Designing a nanobody against plant ubiquitin-related modifier 1

How does a binder grip a surface where oily side chains lie among acidic ones? It has to shield the former from water without leaving the latter short of polar partners. That is the problem posed by this site on the ubiquitin-related modifier 1 homolog from seed plants.

Target: MHLTLEFGGGLELLCQSTKIHSVDVKPKPGEDKLTMRDLLVWVESNLIKERPEMFMKGDSVRPGVLVLINDCDWELCGSLDTELEEKDNVVFISTLHGG

Starting nanobody: QVQLVESGGGLVQAGDSLRVSCAGSGFTSSYVSFGWFRQAPGKEREFVASISSSGRTYYADSVRGRFTISRDNAESMMYLQMNSLKPEDTAVYYCAAREIWRDYGTYEKKGFYWGQGTQVTVSS

Predicted complex (target, then binder):
Amino acid sequence: MHLTLEFGGGLELLCQSTKIHSVDVKPKPGEDKLTMRDLLVWVESNLIKERPEMFMKGDSVRPGVLVLINDCDWELCGSLDTELEEKDNVVFISTLHGG
Amino acid sequence: QVQLVESGGGLVQAGDSLRVSCAGSGFTSSYVSFGWFRQAPGKEREFVASISSSGRTYYADSVRGRFTISRDNAESMMYLQMNSLKPEDTAVYYCAAREIWRDYGTYEKKGFYWGQGTQVTVSS
């Protein structure tokens, strides 16, 4: 599944200062759907190169991280259980450096 | 001050259609996403449908193919068209909205708002 991932508000520093990532993320074997829960596991393992605690808390993002899926706040879409579609744009934005 | 006002709820028969509306006012940003949630007696509030500021739509599996969410940005309105209604769709339907600001590298969650709800009752 091809996705565009954007990092902002200083989160890009955790990914070697790369703001926009074009990625191909595959569902687990035996599954045909990719959820935000699955994507977060993949992002932590493949893109986060340092200080993962600045992005993740437990199984989800830190409370100060805004998550948008095609400009929709993921809290309106099902949060961790939101199903992703081909060519979705997912944005992670933190106020780590701003007030 | 942001307000969300639902309307269009009522009593209908199984198999009928019903359209509920949400009127929004008081937003200070054009970056507003809307959603519909519902709560049946004795159950947790559950997601029904949402629509992004750009018009992208999302649906719970229980309503996919029967319900259609839409918006009219010029009138600050959101709609949920509910077709092929079932007794299981009986609930109070709540409009919700997330307002955010985006301004040249500055990002802010402006607010998350709820309406008071409108009752939809589907009898067999």
């Amino acid at each position: 599944m091809h996705l565009t991932l954007e990092f902002g508000g200083g989160l890009e520093l955790l990914c070697q200062s790369t703001k926009i990532h074009s990625v191909d993320v595959k569902p687990k074997p035996g599954e045909d759907k990719l959820t935000m829960r699955d994507l977060l596991v993949w992002v932590e393992s493949n893109l986060i190169k340092e200080r993962p605690e600045m992005f993740m808390k437990g199984d989800s993002v830190r409370p100060g991280v805004l998550v948008l899926i095609n400009d929709c706040d993921w809290e309106l879409c099902g949060s961790l259980d939101t199903e992703l579609e081909e060519k979705d744009n997912v944005v992670f934005i933190s106020t780590l450096h701003g007030g | 001050q942001v307000q969300l006002v639902e309307s269009g709820g009522g009593l209908v028969q199984a198999g009928d259609s019903l359209r509920v509306s949400c009127a929004g006012s008081g937003f200070t940003s054009s970056y507003v996403s809307f959603g519909w949630f519902r709560q049946a007696p004795g159950k947790e509030r559950e997601f029904v449908a949402s629509i992004s500021s750009s018009g992208r739509t999302y649906y719970a599996d229980s309503v996919r193919g029967r319900f259609t969410i839409s918006r009219d940005n010029a009138e600050s309105m959101m709609y949920l068209q509910m077709n092929s209604l079932k007794p299981e769709d009986t609930a109070v339907y709540y409009c919700a909205a997330r307002e955010i600001w985006r301004d040249y590298g500055t990002y802010e969650k402006k607010g998350f708002y709820w309406g008071q709800g409108t009752q939809v009752t589907v009898s067999s």

All structures and binding effects described here come from a prediction model, not from laboratory experiments. Residues are numbered sequentially along each chain, without an antibody numbering scheme.

At the outset, the nanobody's framework and its CDR2 and CDR3 loops gather around the target's Leu76, on a short helix. CDR1 and CDR2 meet the target's loop at Asn70 to Cys72, while CDR3 reaches its strand residues Leu66, Leu68 and Ile93. Every mutation is made in the nanobody and compared with the working design, the best one so far.

1. Q: What does Gly35→Val do in CDR1? A: By the model, the design is less likely to bind. Gly35 only grazes the target's Leu76, and with valine there is no reliable placement of the binder. A branched side chain may take up room that the leucine needs. Glycine stays.

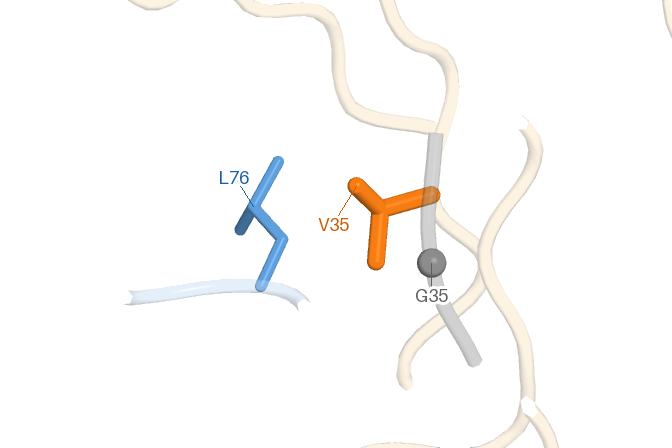
Gly35→Val beside the target's Leu76, with the old side chain in gray, the new one in orange and target residues in blue. Throughout, dashed lines are the polar contacts of just the one model drawn; a bond that most other predictions lack is treated as absent in the text.

2. Q: How does Ala96→Lys fare at the base of CDR3? A: Binding becomes less likely in the model, so alanine is kept. Ala96 makes only glancing contact with the target's Leu76, and the lysine variant has no dependable docking arrangement. A long, charged side chain probably fits poorly so near this hydrophobic contact.

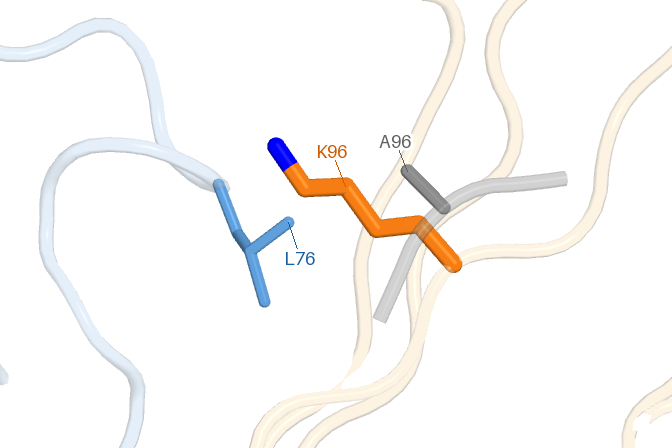
Ala96→Lys with the target's Leu76.

3. Q: What follows from Tyr58→Glu in CDR2? A: The model finds the design about as likely to bind as before. Tyr58 lies against the target's Ile69, Cys72 and Cys77, and hydrogen bonds to Asn70 and the Ile69 backbone. Glutamate gives up all of this and sits near the like charge of the target's Glu85. The binder's Lys109 gains a hydrogen bond to the target's Val65 backbone, which may compensate, or the tyrosine may matter less than its contacts suggest. The mutation is not adopted.

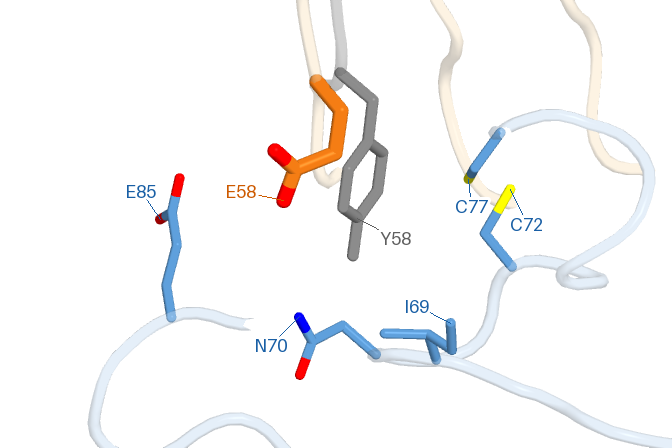
Tyr58→Glu with the target's Ile69, Asn70, Cys72, Cys77 and Glu85.

4. Q: And Tyr58→Leu at the same position? A: The predicted chance of binding is essentially unchanged. Of the tyrosine's contacts, leucine keeps only the packing against the target's Cys77, and the binder's Arg56 loses its salt bridge to the target's Asp88. With two such different replacements tolerated, the ring and its hydrogen bonds appear dispensable. The working design stays as it is.

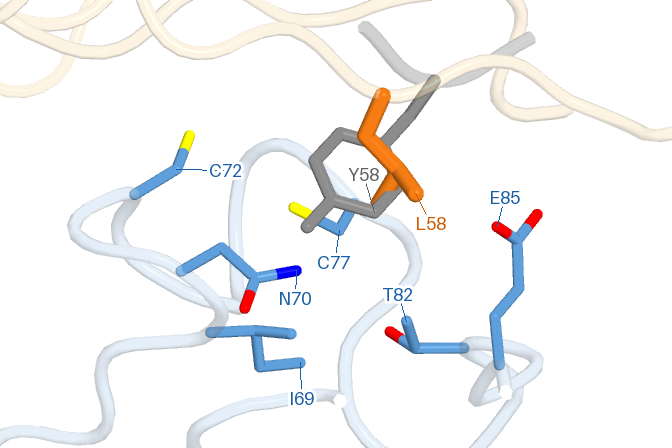
Tyr58→Leu with the target's Ile69, Asn70, Cys72, Cys77, Thr82 and Glu85.

5. Q: What is the effect of Phe112→Pro in CDR3? A: The model rates this design less likely to bind. Phe112 rests against the target's Leu76, whereas the proline variant cannot be placed with confidence. Proline removes a broad nonpolar face and constrains the backbone, and either could be responsible. Phenylalanine remains.

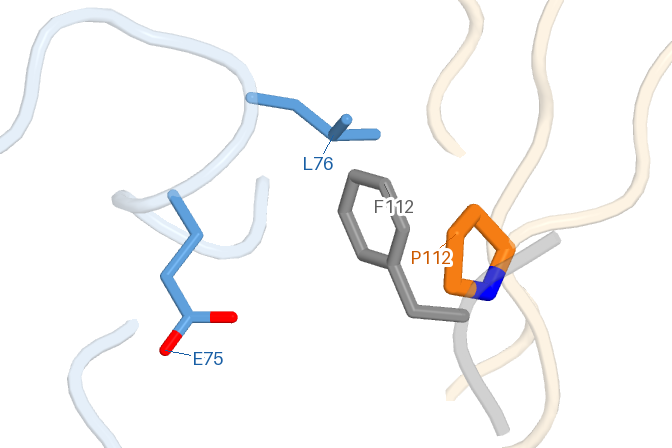
Phe112→Pro with the target's Glu75 and Leu76.

6. Q: How does the design respond to Ser33→Val in CDR1? A: It is far less likely to bind, by the model, and is set aside. Ser33 hydrogen bonds to the backbone of the target's Asp71 and touches Cys72. With valine, no convincing complex emerges. The lost hydroxyl and the added bulk are both possible causes, which this design alone cannot separate.

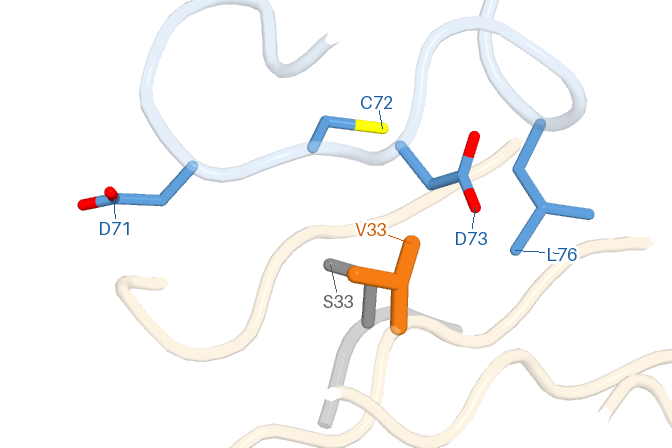
Ser33→Val with the target's Asp71, Cys72, Asp73 and Leu76.

7. Q: What comes of Arg98→Lys in CDR3? A: The modelled likelihood of binding falls. Arg98 forms salt bridges with the target's Asp73 and Glu75 while packing against Asp73 and Leu76. Lysine keeps the charge, yet the binder's position becomes uncertain. Arginine's flat guanidinium group can engage two carboxylates at once, which lysine's single amine probably does less well. Arginine is retained.

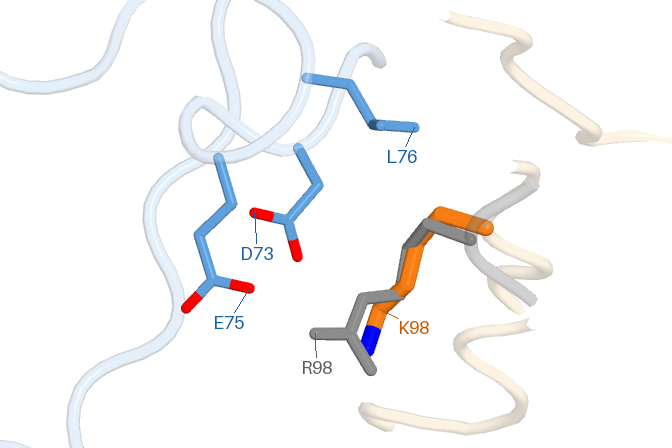
Arg98→Lys with the target's Asp73, Glu75 and Leu76.

8. Q: Where does Tyr107→Ser, also in CDR3, leave the design? A: It is less likely to bind in the prediction, so tyrosine stays. Tyr107 leans on the target's Ile93, and the serine variant lacks a trustworthy pose. A small polar side chain presumably cannot cover this hydrophobic strand residue as the ring does.

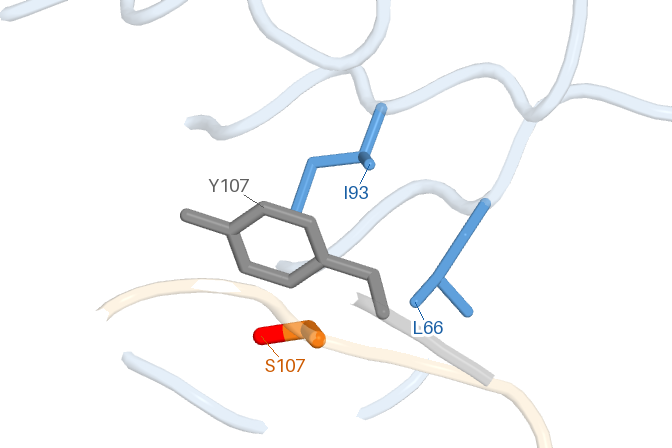
Tyr107→Ser, with the variant laid onto the earlier design's pose, beside the target's Leu66 and Ile93.

9. Q: What happens with Ala96→Leu? A: By the model, binding is much less likely. Alanine's light touch on the target's Leu76 gives way to a complex that the model cannot settle on. Since both charged lysine and nonpolar leucine do worse here, size is the likelier obstacle, either at the interface or within the nanobody itself. Alanine is kept.

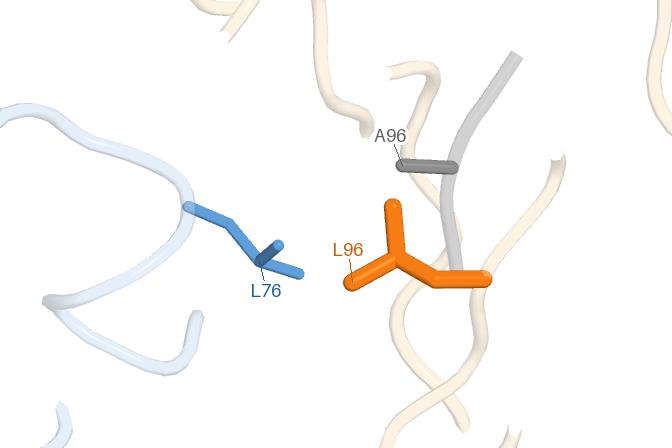
Ala96→Leu with the target's Leu76.

10. Q: What does Ser50→Met bring to CDR2? A: The model judges the design far less likely to bind. Ser50 packs against the target's Leu76 and hydrogen bonds to its backbone, while methionine yields no well-defined arrangement. It lacks the hydroxyl and is probably too long for such close quarters. Serine stays.

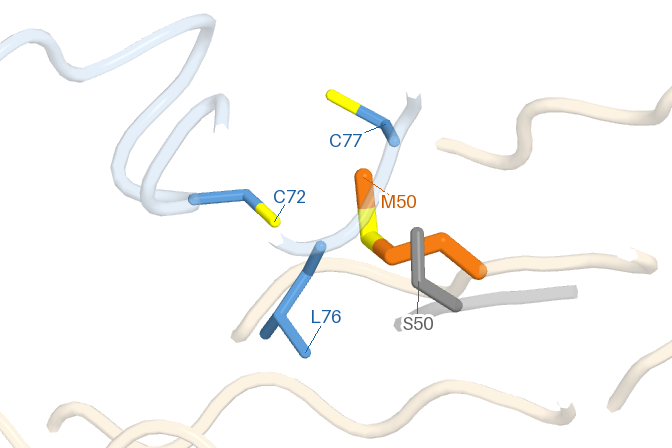
Ser50→Met with the target's Cys72, Leu76 and Cys77.

11. Q: How does Ser33→Gly compare? A: This design is more likely to bind, by the model, and becomes the working design. Serine's hydrogen bond to the target's Asp71 backbone and its contact with Cys72 disappear, and glycine merely brushes Leu76. Elsewhere, the binder's framework residue Arg64 gains a salt bridge to the target's Glu85. Taken with the valine result, this suggests that space at position 33 matters more than the hydrogen bond, perhaps letting the binder seat itself differently.

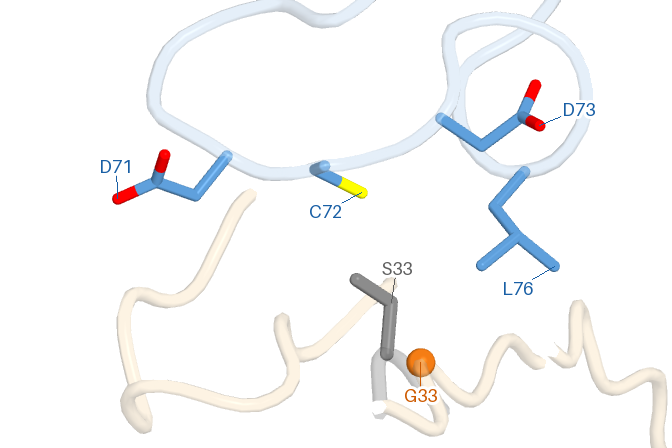
Ser33→Gly with the target's Asp71, Cys72, Asp73 and Leu76.

12. Q: What does Ala97→Lys do at the base of CDR3? A: Predicted binding becomes less likely. Ala97 just reaches the target's Leu76, but lysine finds no lasting partner on the target, and the salt bridge from the binder's Arg64 to the target's Glu85 is lost. The longer side chain may disturb the loop and shift the binder. The working design keeps Ala97.

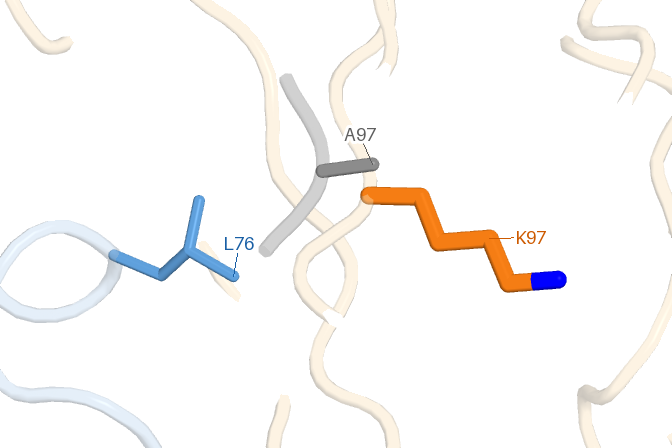
Ala97→Lys with the target's Leu76.

13. Q: What is the result of Ile100→Leu in CDR3? A: The model makes the design more likely to bind, and the mutation is carried forward alongside Gly33. Both isoleucine and leucine pack against the target's Leu66, so the contacts do not explain the gain. Leucine branches farther from the backbone and may simply fit more comfortably.

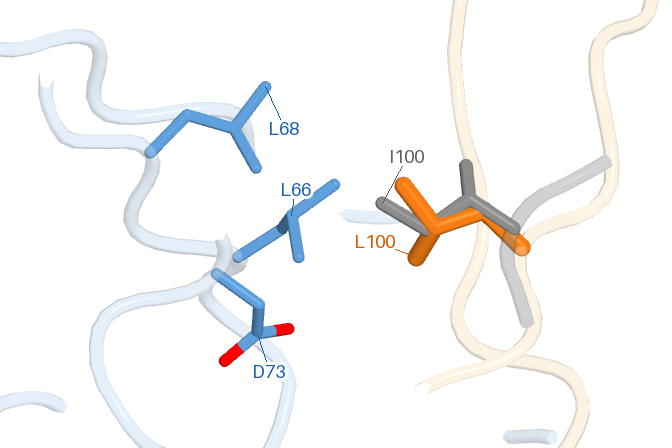
Ile100→Leu with the target's Leu66, Leu68 and Asp73.

14. Q: How does Tyr58→Arg turn out? A: Binding is far more likely, according to the model. In the working design, Tyr58 hydrogen bonds to the target's Asn70 and packs against Cys77. Arginine gives up that hydrogen bond but keeps the packing, forms salt bridges with the target's Glu85 and Asp88, and hydrogen bonds to the Glu83 backbone. The binder's Ser52 also gains contact with the target's Asp71. Glutamate and leucine, tried in the starting design, make little difference here, so the benefit plausibly comes from a long, positive side chain reaching the acidic loop. Arg58 joins the working design.

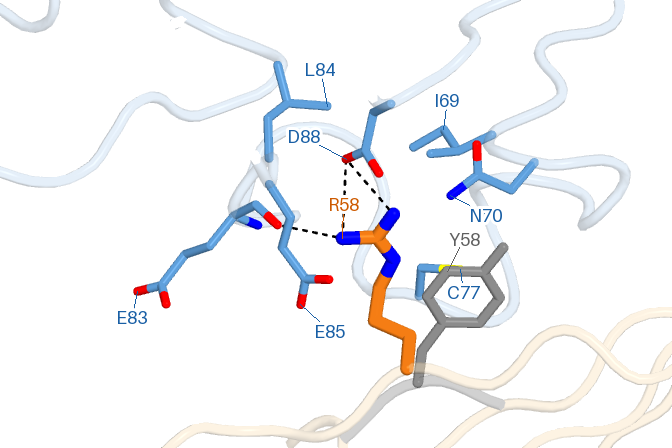
Tyr58→Arg with the target's Ile69, Asn70, Cys77, Glu83, Leu84, Glu85 and Asp88.

15. Q: What does Lys109→Pro change in CDR3? A: By the model, the design is about equally likely to bind. Lys109 packs against the target's Leu66 and pairs with Glu75. Proline touches the target's Thr95 instead, while the binder's Tyr107 picks up contact with the target's Leu68. The new packing may offset the lost contacts. With no clear gain, lysine stays.

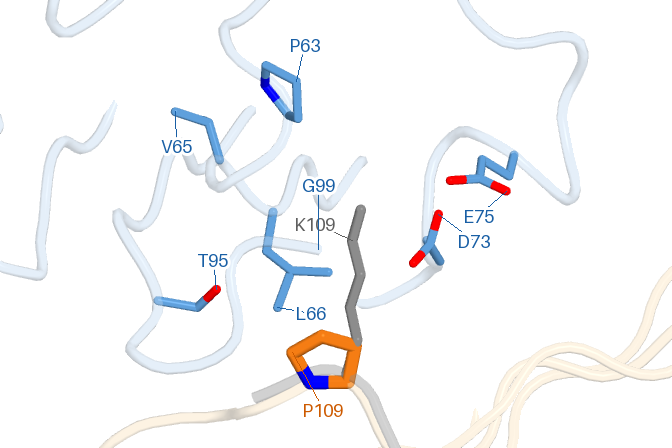
Lys109→Pro with the target's Pro63, Val65, Leu66, Asp73, Glu75, Thr95 and Gly99.

16. Q: What about Ser52→Tyr in CDR2? A: The design is much less likely to bind in the model. Ser52 packs against the target's Asp71 and Cys72, and tyrosine keeps both contacts while adding a hydrogen bond to the Asp71 backbone. The contacts alone do not account for the drop, although accommodating the large ring may strain the fit. Serine is kept.

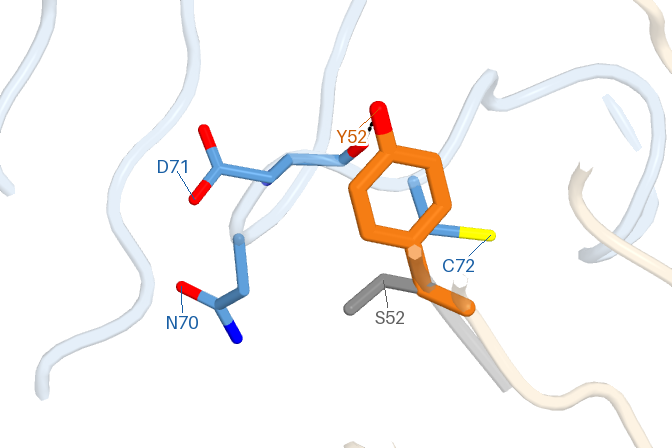
Ser52→Tyr with the target's Asn70, Asp71 and Cys72.

The best design overall carries Ser33→Gly/Tyr58→Arg/Ile100→Leu. By the model, it is far more likely to bind than the starting nanobody, and its interface is predicted with confidence.

Final nanobody: QVQLVESGGGLVQAGDSLRVSCAGSGFTSSYVGFGWFRQAPGKEREFVASISSSGRTRYADSVRGRFTISRDNAESMMYLQMNSLKPEDTAVYYCAARELWRDYGTYEKKGFYWGQGTQVTVSS

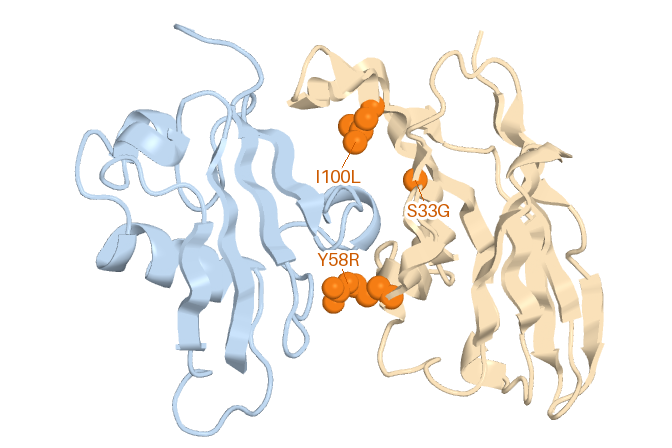
The whole final complex, with the target in pale blue, the binder in pale orange and the side chains that differ from the start as orange spheres.

So what does this target want from a binder? The predictions favor enclosing its Leu76 with the binder's Phe37, Phe47, Phe112 and a small Ser50. They favor arginine at binder position 98 for the target's Asp73 and Glu75, and at position 58 for its Glu85 and Asp88, supported by the binder's Arg64. Along the target's strands, they prefer leucine at binder position 100, against Leu66, and tyrosine over serine at 107. Binder position 109 accepts either lysine or proline.

The main thing to avoid, by these predictions, is added bulk near the target's Leu76 and its Asp71–Cys72 loop. The binder does best with glycine at 33 and 35, serine at 50 and 52, and alanine at 96 and 97. Lysine at 98 and proline at 112 are also disfavored. Even on this acidic surface, added positive charge appears to help only where it has room and can reach a partner.